# Redesigning a nanobody against a DUF6894 domain-containing protein

The target is a DUF6894 domain-containing protein from Methylobacterium durans.

Target sequence: MKTPRYFIDLHDGSGLLRDDEGFELPDEEAARGKLTSILGRVAREFLPDTDQQVFTAAVRDQTGKVILRARLSLEVERTN

Starting nanobody (VHH), numbered sequentially along the chain: DVQLVESGGGLVQPGGSLRLSCAASGDFSHILSMGWYRQAPGKQRELVATILITSSTKYADSVKGRFTISRDNAKNTVYLQMNSLRPEDTAVYYCNADNIGPPSGDEDYWGQGTLVTVSS

Here is the predicted structure of the unmutated complex.
Amino acid sequence: MKTPRYFIDLHDGSGLLRDDEGFELPDEEAARGKLTSILGRVAREFLPDTDQQVFTAAVRDQTGKVILRARLSLEVERTN
Amino acid sequence: DVQLVESGGGLVQPGGSLRLSCAASGDFSHILSMGWYRQAPGKQRELVATILITSSTKYADSVKGRFTISRDNAKNTVYLQMNSLRPEDTAVYYCNADNIGPPSGDEDYWGQGTLVTVSS
Repeated sequence: MKTPRYFIDLHDGSGLLRDDEGFELPDEEAARGKLTSILGRVAREFLPDTDQQVFTAAVRDQTGKVILRARLSLEVERTN
Repeated sequence: DVQLVESGGGLVQPGGSLRLSCAASGDFSHILSMGWYRQAPGKQRELVATILITSSTKYADSVKGRFTISRDNAKNTVYLQMNSLRPEDTAVYYCNADNIGPPSGDEDYWGQGTLVTVSS
């Protein structure tokens, strides 16, 4: 087995998940896709009930190095 | 393949308490969220509570202050503590899990439901 393993940490303002299990993914592009998929699914579940939210996530490689970071934020402004 | 097994439903008097459990088993890697929905006869299924893997929680307004969701990530199990139960809480309660699986296996899973009846 030669598939790299990537670890995806998530922070949502209330807590931090450190991913100790990881995902077997073929390359950084696949890891980026998994990162954005996780952010999208989290946003879908929680954004409908908030006017302001920030989610951040990071991909770590097997050496523990953070190789990608992403931020997804929502701000809803009420206007008259 | 992921299975959700619910337990803890039953008949209880108004003002009583019940604790529901839902355990996930099968071929999965990460459960991103778990939660509870309910459906009373003739009504649409509605969200009761959900908990993210980060421990962030969300509740329906109708249950805030009475119900508490919690999660044991090591066991992939979610719990719903239901206090101060009312007749309008009577419904079939469904467990839900949003699984981030192997590269080809991201799926939303549902249990078969457990009946909660609140009546004197």

All structures and binding effects here come from computational predictions of the interface, not from measurements.

## CDR2 and the neighbouring loops

The first step is L52F. Compared with the starting design, the binder carrying it shows a predicted loss of affinity. L52, in the binder's CDR2, rests against target F46, whereas the phenylalanine variant cannot be placed on the target with confidence. Both side chains are hydrophobic, so the likely problem is the size and rigidity of the ring. Leucine stays.

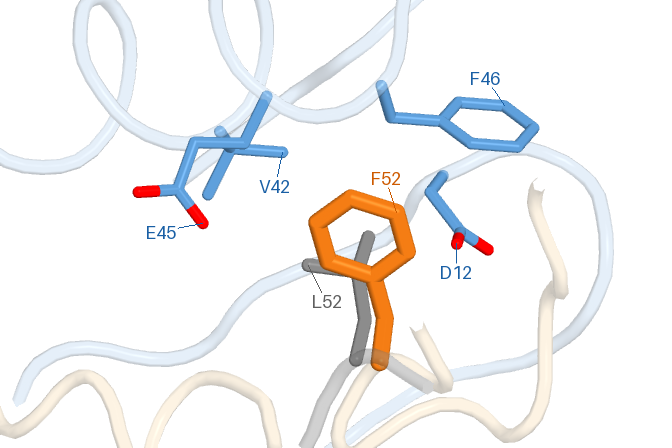
L52F near target D12, V42, E45 and F46, with the old side chain in gray, the new one in orange and target residues in blue. Here and below, any dashes link polar atoms that lie close in one sampled model; the text goes by what most predictions agree on, which may be fewer bonds.

Relative to the starting design, L32W+T54H seems to disfavor complex formation in the model. Binder L32 lies against target R41 and V42, while binder T54 touches target L10 and hydrogen-bonds to D12. The variant has no reliable binding geometry. Both replacements add bulk, so crowding is plausible at either site, and neither is kept.

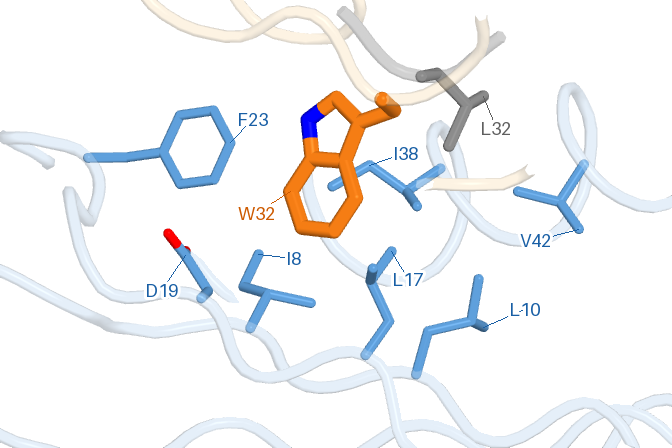
L32W among target L10, L17, F23, I38 and V42.

If T57A is introduced, the predicted verdict for binding is essentially no change. Threonine and alanine both merely graze target F46, so trimming this side chain probably removes little that the interface uses. T57 stays.

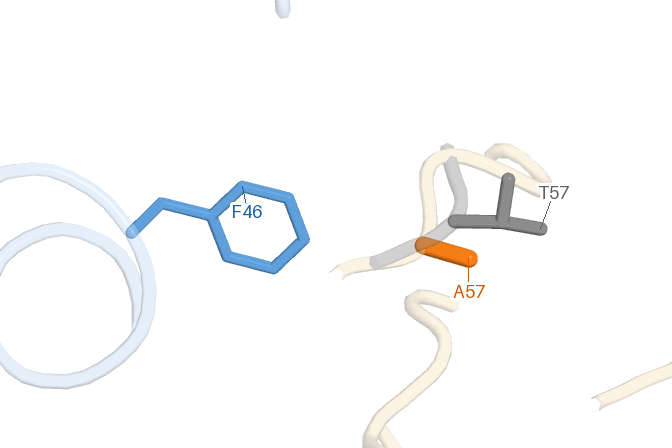
T57A beside target F46.

The next step examines S56T, and predicted binding is enhanced by it. The binder's serine hydrogen-bonds to target D12 and S14. Threonine keeps those bonds and also packs against target F46. Its extra methyl group probably supplies nonpolar contact while the hydroxyl goes on doing the same job. This becomes the best design so far.

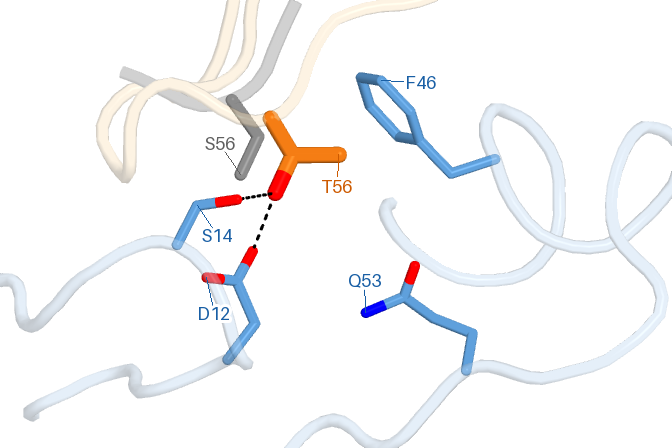
S56T with target D12, S14, F46 and Q53.

## Along the target helix

With S55G+D106E installed, the nanobody is predicted to be a superior binder. Position 55 only brushes target S14 before and after. Binder D106, which paired with target K34 at the start, has no stable contact in the best design so far, whereas E106 forms salt bridges with K34 and R41 on the target helix. Nearby, binder I100 trades packing on K34 for a backbone hydrogen bond. Glutamate's longer reach is an attractive explanation, but the glycine may also help by altering CDR2's backbone. Both replacements are carried forward.

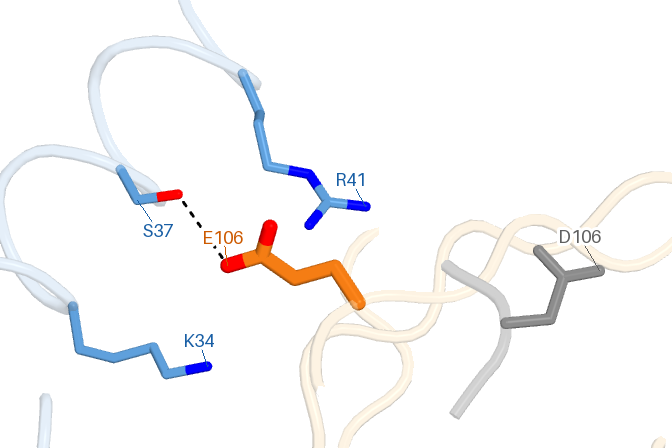
D106E with target K34, S37 and R41, the old binder laid onto the new pose.

In terms of predicted binding, S29F+L32G+D98Q+I100L is a large step backward from the best design so far. Binder S29 hardly reaches target E21, but the others are well engaged: L32 with target V42, D98 in a salt bridge with target R41, and I100 against target F23, I38 and R41. No trustworthy complex emerges afterward. This step alone cannot apportion the blame, and the whole set is dropped.

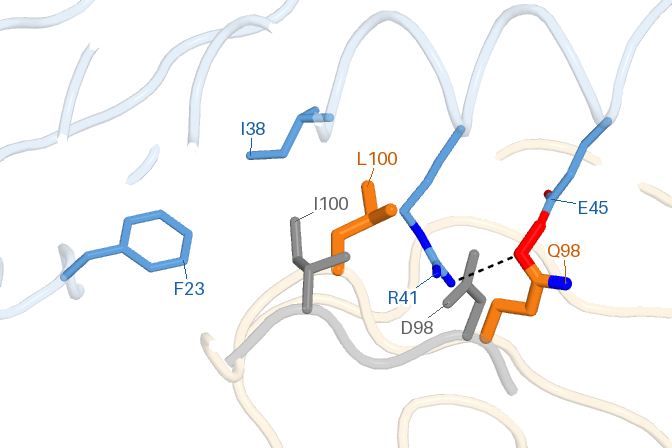
I100L and D98Q with target F23, I38, R41 and E45.

Compared with the best design so far, the binder carrying L32G alone shows a large loss of predicted affinity. Glycine removes the side chain that covers target V42 and makes CDR1 more flexible, and the model no longer settles on a pose. This replacement could by itself account for the previous result, though that does not clear the other three. L32 stays.

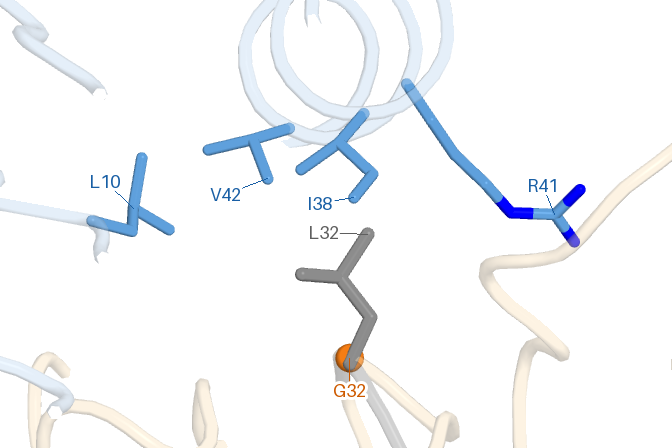
L32G with target L10, I38, R41 and V42.

## Around target F46 and the adjoining loop

Relative to the best design so far, L52K seems to strongly disfavor the modelled complex. Binder L52 now sits among target L10, V42 and F46, all hydrophobic. Lysine gives no dependable pose, presumably because its charge would have to shed water to enter that patch. It is discarded.

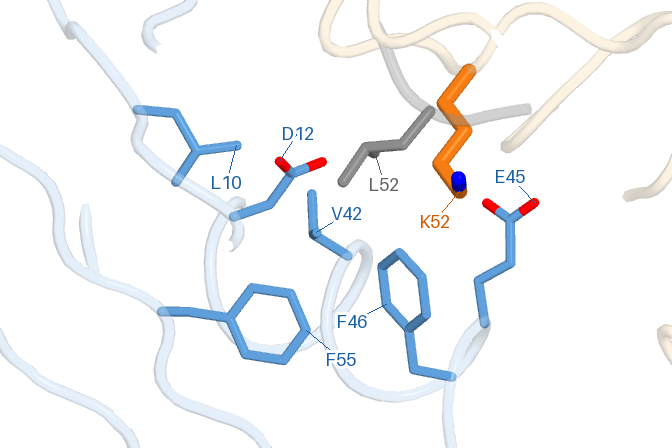
L52K with target L10, D12, V42, E45, F46 and F55.

If K58R is introduced, the computed verdict is improved binding. The binder's lysine hydrogen-bonds to the backbone of target E45 and lies against F46 and D49. Arginine keeps the backbone bond and the F46 contact, reaches target P48, and restores a salt bridge to D49 seen in the starting design. Its broad, flat guanidinium group may serve these partners together more easily. A few contacts elsewhere lapse, including binder T56 against target F46, but R58 is carried forward.

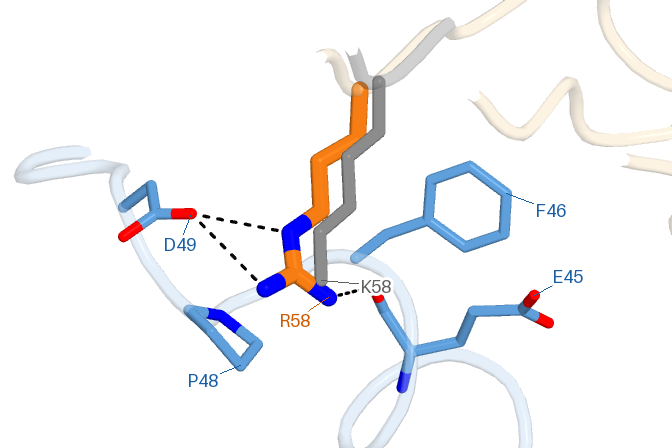
K58R with target E45, F46, P48 and D49.

The next step examines R58Y+I100A, and predicted binding is greatly diminished. Tyrosine cannot reproduce the salt bridge to target D49, and alanine offers far less surface to target F23, I38 and R41 than isoleucine does. Two separate parts of the interface are probably weakened at once, though there is no convincing pose to confirm it. Neither replacement is kept.

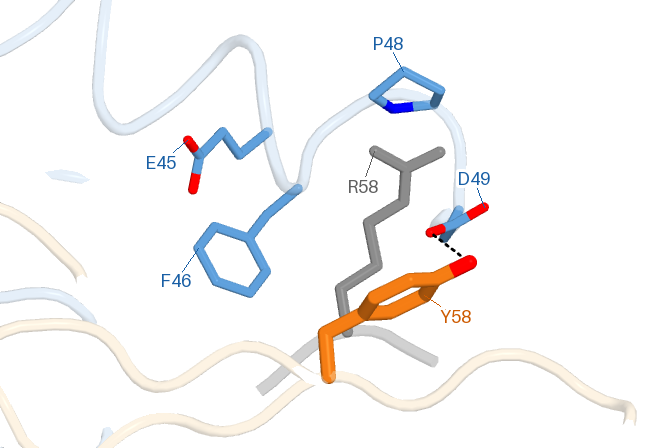
R58Y with target E45, F46, P48 and D49.

With T50I+D98Q installed, the nanobody is expected to be an inferior binder. I50 still packs against target E45 and F46 but lacks threonine's hydrogen bond to E45, and binder S33 loses its own bond to that residue. Q98 touches target R41 without aspartate's salt bridge, while binder D108 picks one up. Poorer accommodation of E45 may contribute, but the two replacements cannot be separated, and both are dropped.

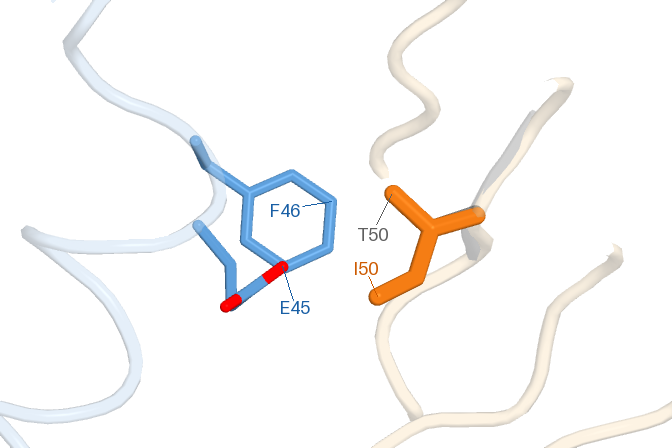
T50I with target E45 and F46.

For modelled binding, Y59N+N99D is a step backward from the best design so far. Binder position 59 only skims target D49 either way, and position 99 goes from a marginal touch on target R41 to nothing consistent. Elsewhere, binder T50 loses its bond to target E45, while binder I100 and D108 gain polar contacts. The contacts do not clearly explain this result, and the pair is left out.

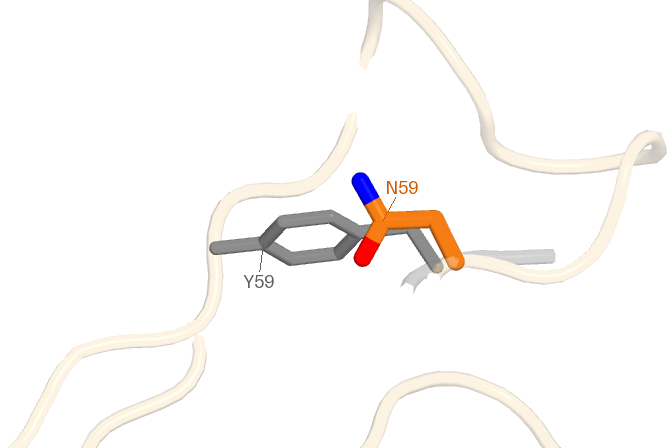
Y59N, with no target residue close enough to be drawn.

## The target strand around L10 and D12

Compared with the best design so far, the binder carrying S33T+G55S+T56R+E106D shows a loss of computed affinity. R56 gives up threonine's hydrogen bonds to target D12 and S14, instead lying against target F46 and F55 and bonding to Q53. Binder positions 33 and 50 both lose their bonds to target E45, and S55 makes no lasting contact. D106 pairs with target K34 and R41 but lacks glutamate's bond to S37. Losing the hydroxyl at 56 is one plausible cost among several. None of the four is kept.

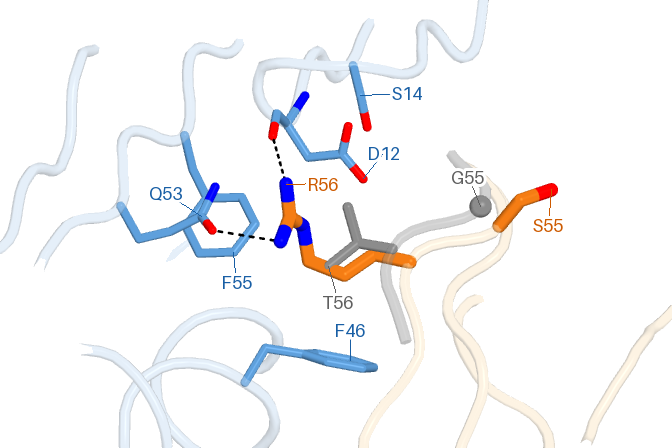
T56R and G55S with target D12, S14, F46, Q53 and F55.

Relative to the best design so far, T54Y+R58Y seems to strongly disfavor complex formation in the prediction. Binder T54 fits against target L10, D12 and G15 and hydrogen-bonds to D12, an arrangement a large ring is unlikely to copy. R58Y again removes the charge facing target D49. The variant cannot be positioned reliably, either tyrosine could be responsible, and both are discarded.

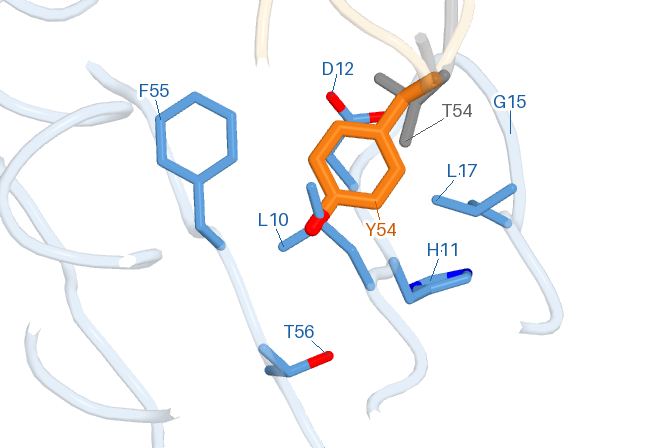
T54Y near target L10, D12, G15 and L17, the variant laid onto the earlier design's pose.

If L32I+T54N is introduced, the predicted verdict is severe impairment. Binder L32 packs against target I38 and V42, and T54 against the strand carrying target D12, but the variant yields no credible complex. Isoleucine moves the branch point next to the backbone, and asparagine replaces a hydroxyl and a methyl with an amide. That such modest changes cost so much suggests that at least one site is sensitive to exact shape. L32 and T54 stay.

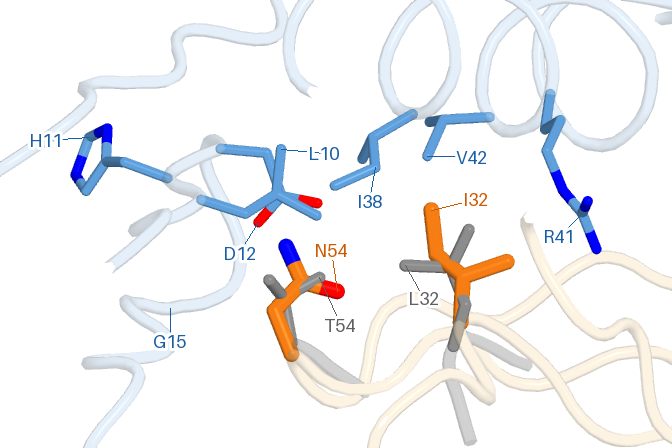
T54N and L32I near target L10, D12, G15, I38 and V42, the variant laid onto the earlier design's pose.

## The helix face from K34 to F46

This step examines D98V, and modelled binding is enhanced by it. Binder D98 forms a salt bridge with target R41 but also sits close to the negative charge of target E45. Valine simply packs against R41. Binder I100 and G105 gain backbone hydrogen bonds to target K34, while binder T50 loses contact with E45. Relief of repulsion, together with nonpolar packing, probably outweighs the lost salt bridge. D98Q also removed the charge, but it is polar and only appeared alongside other replacements. V98 is carried forward.

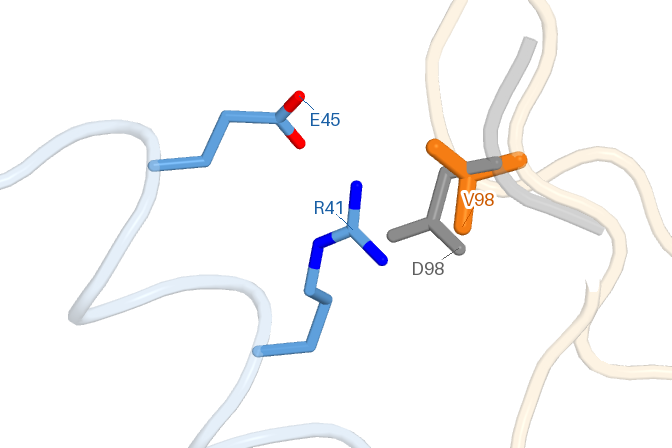
D98V with target R41 and E45.

With T57I installed, the nanobody is predicted to be a roughly equivalent binder. Isoleucine, like threonine and alanine, makes only glancing contact with target F46, which suggests that this side chain contributes little to the interface. T57 is retained.

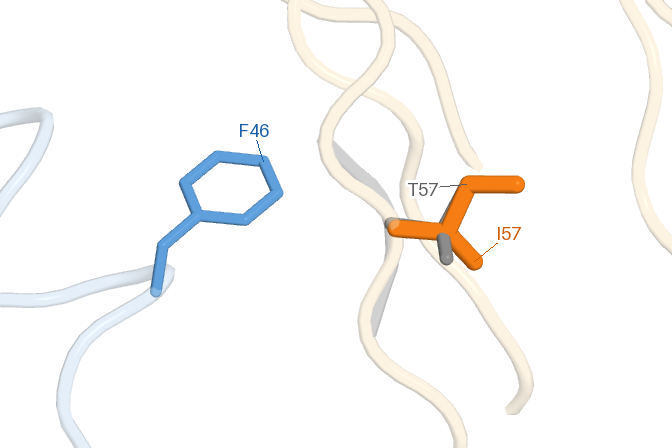
T57I beside target F46.

In terms of predicted binding, S33I+I53V+I100T+P102G is an improvement over the best design so far. I33 exchanges serine's hydrogen bond to target E45 for packing against it, and still touches F46. V53 keeps the contact with target L17. T100 lets go of target F23 but stays on I38, and positions 100 and 102 both keep their backbone bonds to target K34. Elsewhere, binder L32 regains target I38 and binder T56 regains target F46, while E106 swaps its salt bridge with target R41 for a hydrogen bond to S37. Better packing along the helix may explain the gain, but no single replacement can be credited. All four are carried forward.

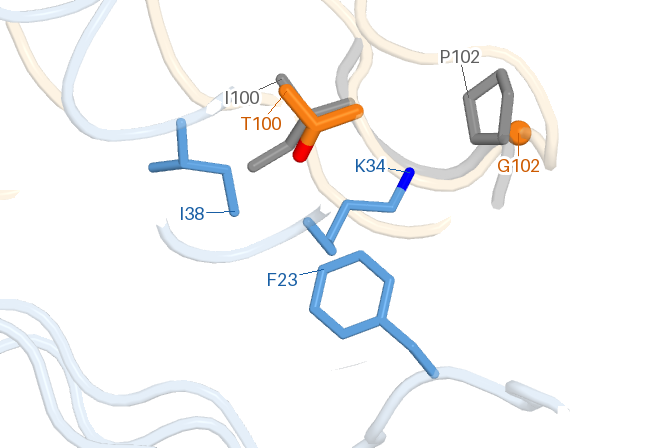
I100T and P102G with target F23, K34 and I38.

Compared with the best design so far, the binder carrying L52E shows a large loss of predicted affinity. Leucine contacts target L10, V42, F46 and F55. Glutamate keeps only F46 and brings its negative charge close to target D12, and binder T54 stops packing against that aspartate. Since lysine also fares badly here, the main problem is probably charge of either sign in a hydrophobic pocket, with repulsion an added cost. L52 stays.

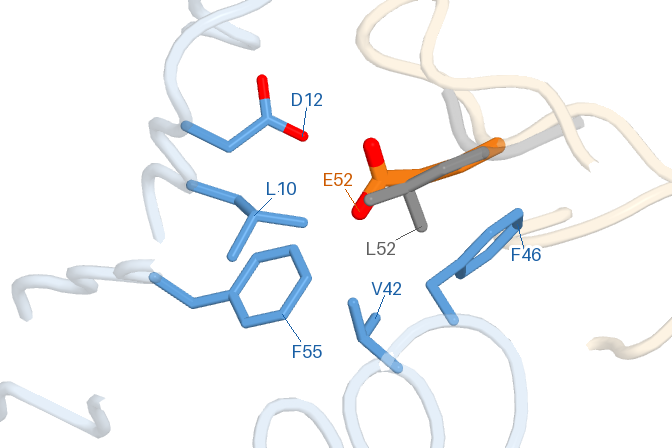
L52E with target L10, D12, V42, F46 and F55.

## The interface as a whole

The best design overall carries S33I+I53V+S55G+S56T+K58R+D98V+I100T+P102G+D106E. It is predicted to bind far better than the starting nanobody, and its interface is modelled with confidence.

Final sequence: DVQLVESGGGLVQPGGSLRLSCAASGDFSHILIMGWYRQAPGKQRELVATILVTGTTRYADSVKGRFTISRDNAKNTVYLQMNSLRPEDTAVYYCNAVNTGGPSGEEDYWGQGTLVTVSS

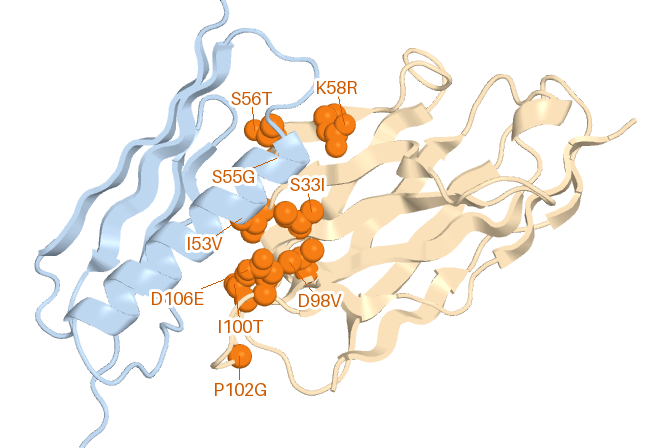
The final complex, with the target in pale blue, the binder in pale orange and the side chains that differ from the start as orange spheres.

The predictions favor an aliphatic center, with binder L52 in the pocket formed by target L10, V42, F46 and F55, and binder L32 against target I38 and V42. Beside it, they favor small hydroxyl-bearing residues facing target D12: threonine at 54, and threonine over serine at 56. Arginine at 58 suits the target stretch from E45 to D49, and valine is preferred to aspartate at 98, where target R41 and E45 present opposite charges. T56, R58 and V98 are the gains shown by single replacements.

Around these, binder I33 covers target E45 and F46, the CDR3 backbone holds target K34, and acidic E106 and D108 meet target S37 and R41. Binder H30 bonds to target D19 and lies along E21 to F23. These features belong to the favored model but were not tested individually. Position 57 tolerates both a smaller and a larger side chain.

The predictions argue against charge or phenylalanine at 52 and against glycine at 32. With less certainty, because the evidence comes from combined replacements, they also discourage reshaping L32, enlarging T54, and placing arginine at 56 or tyrosine at 58.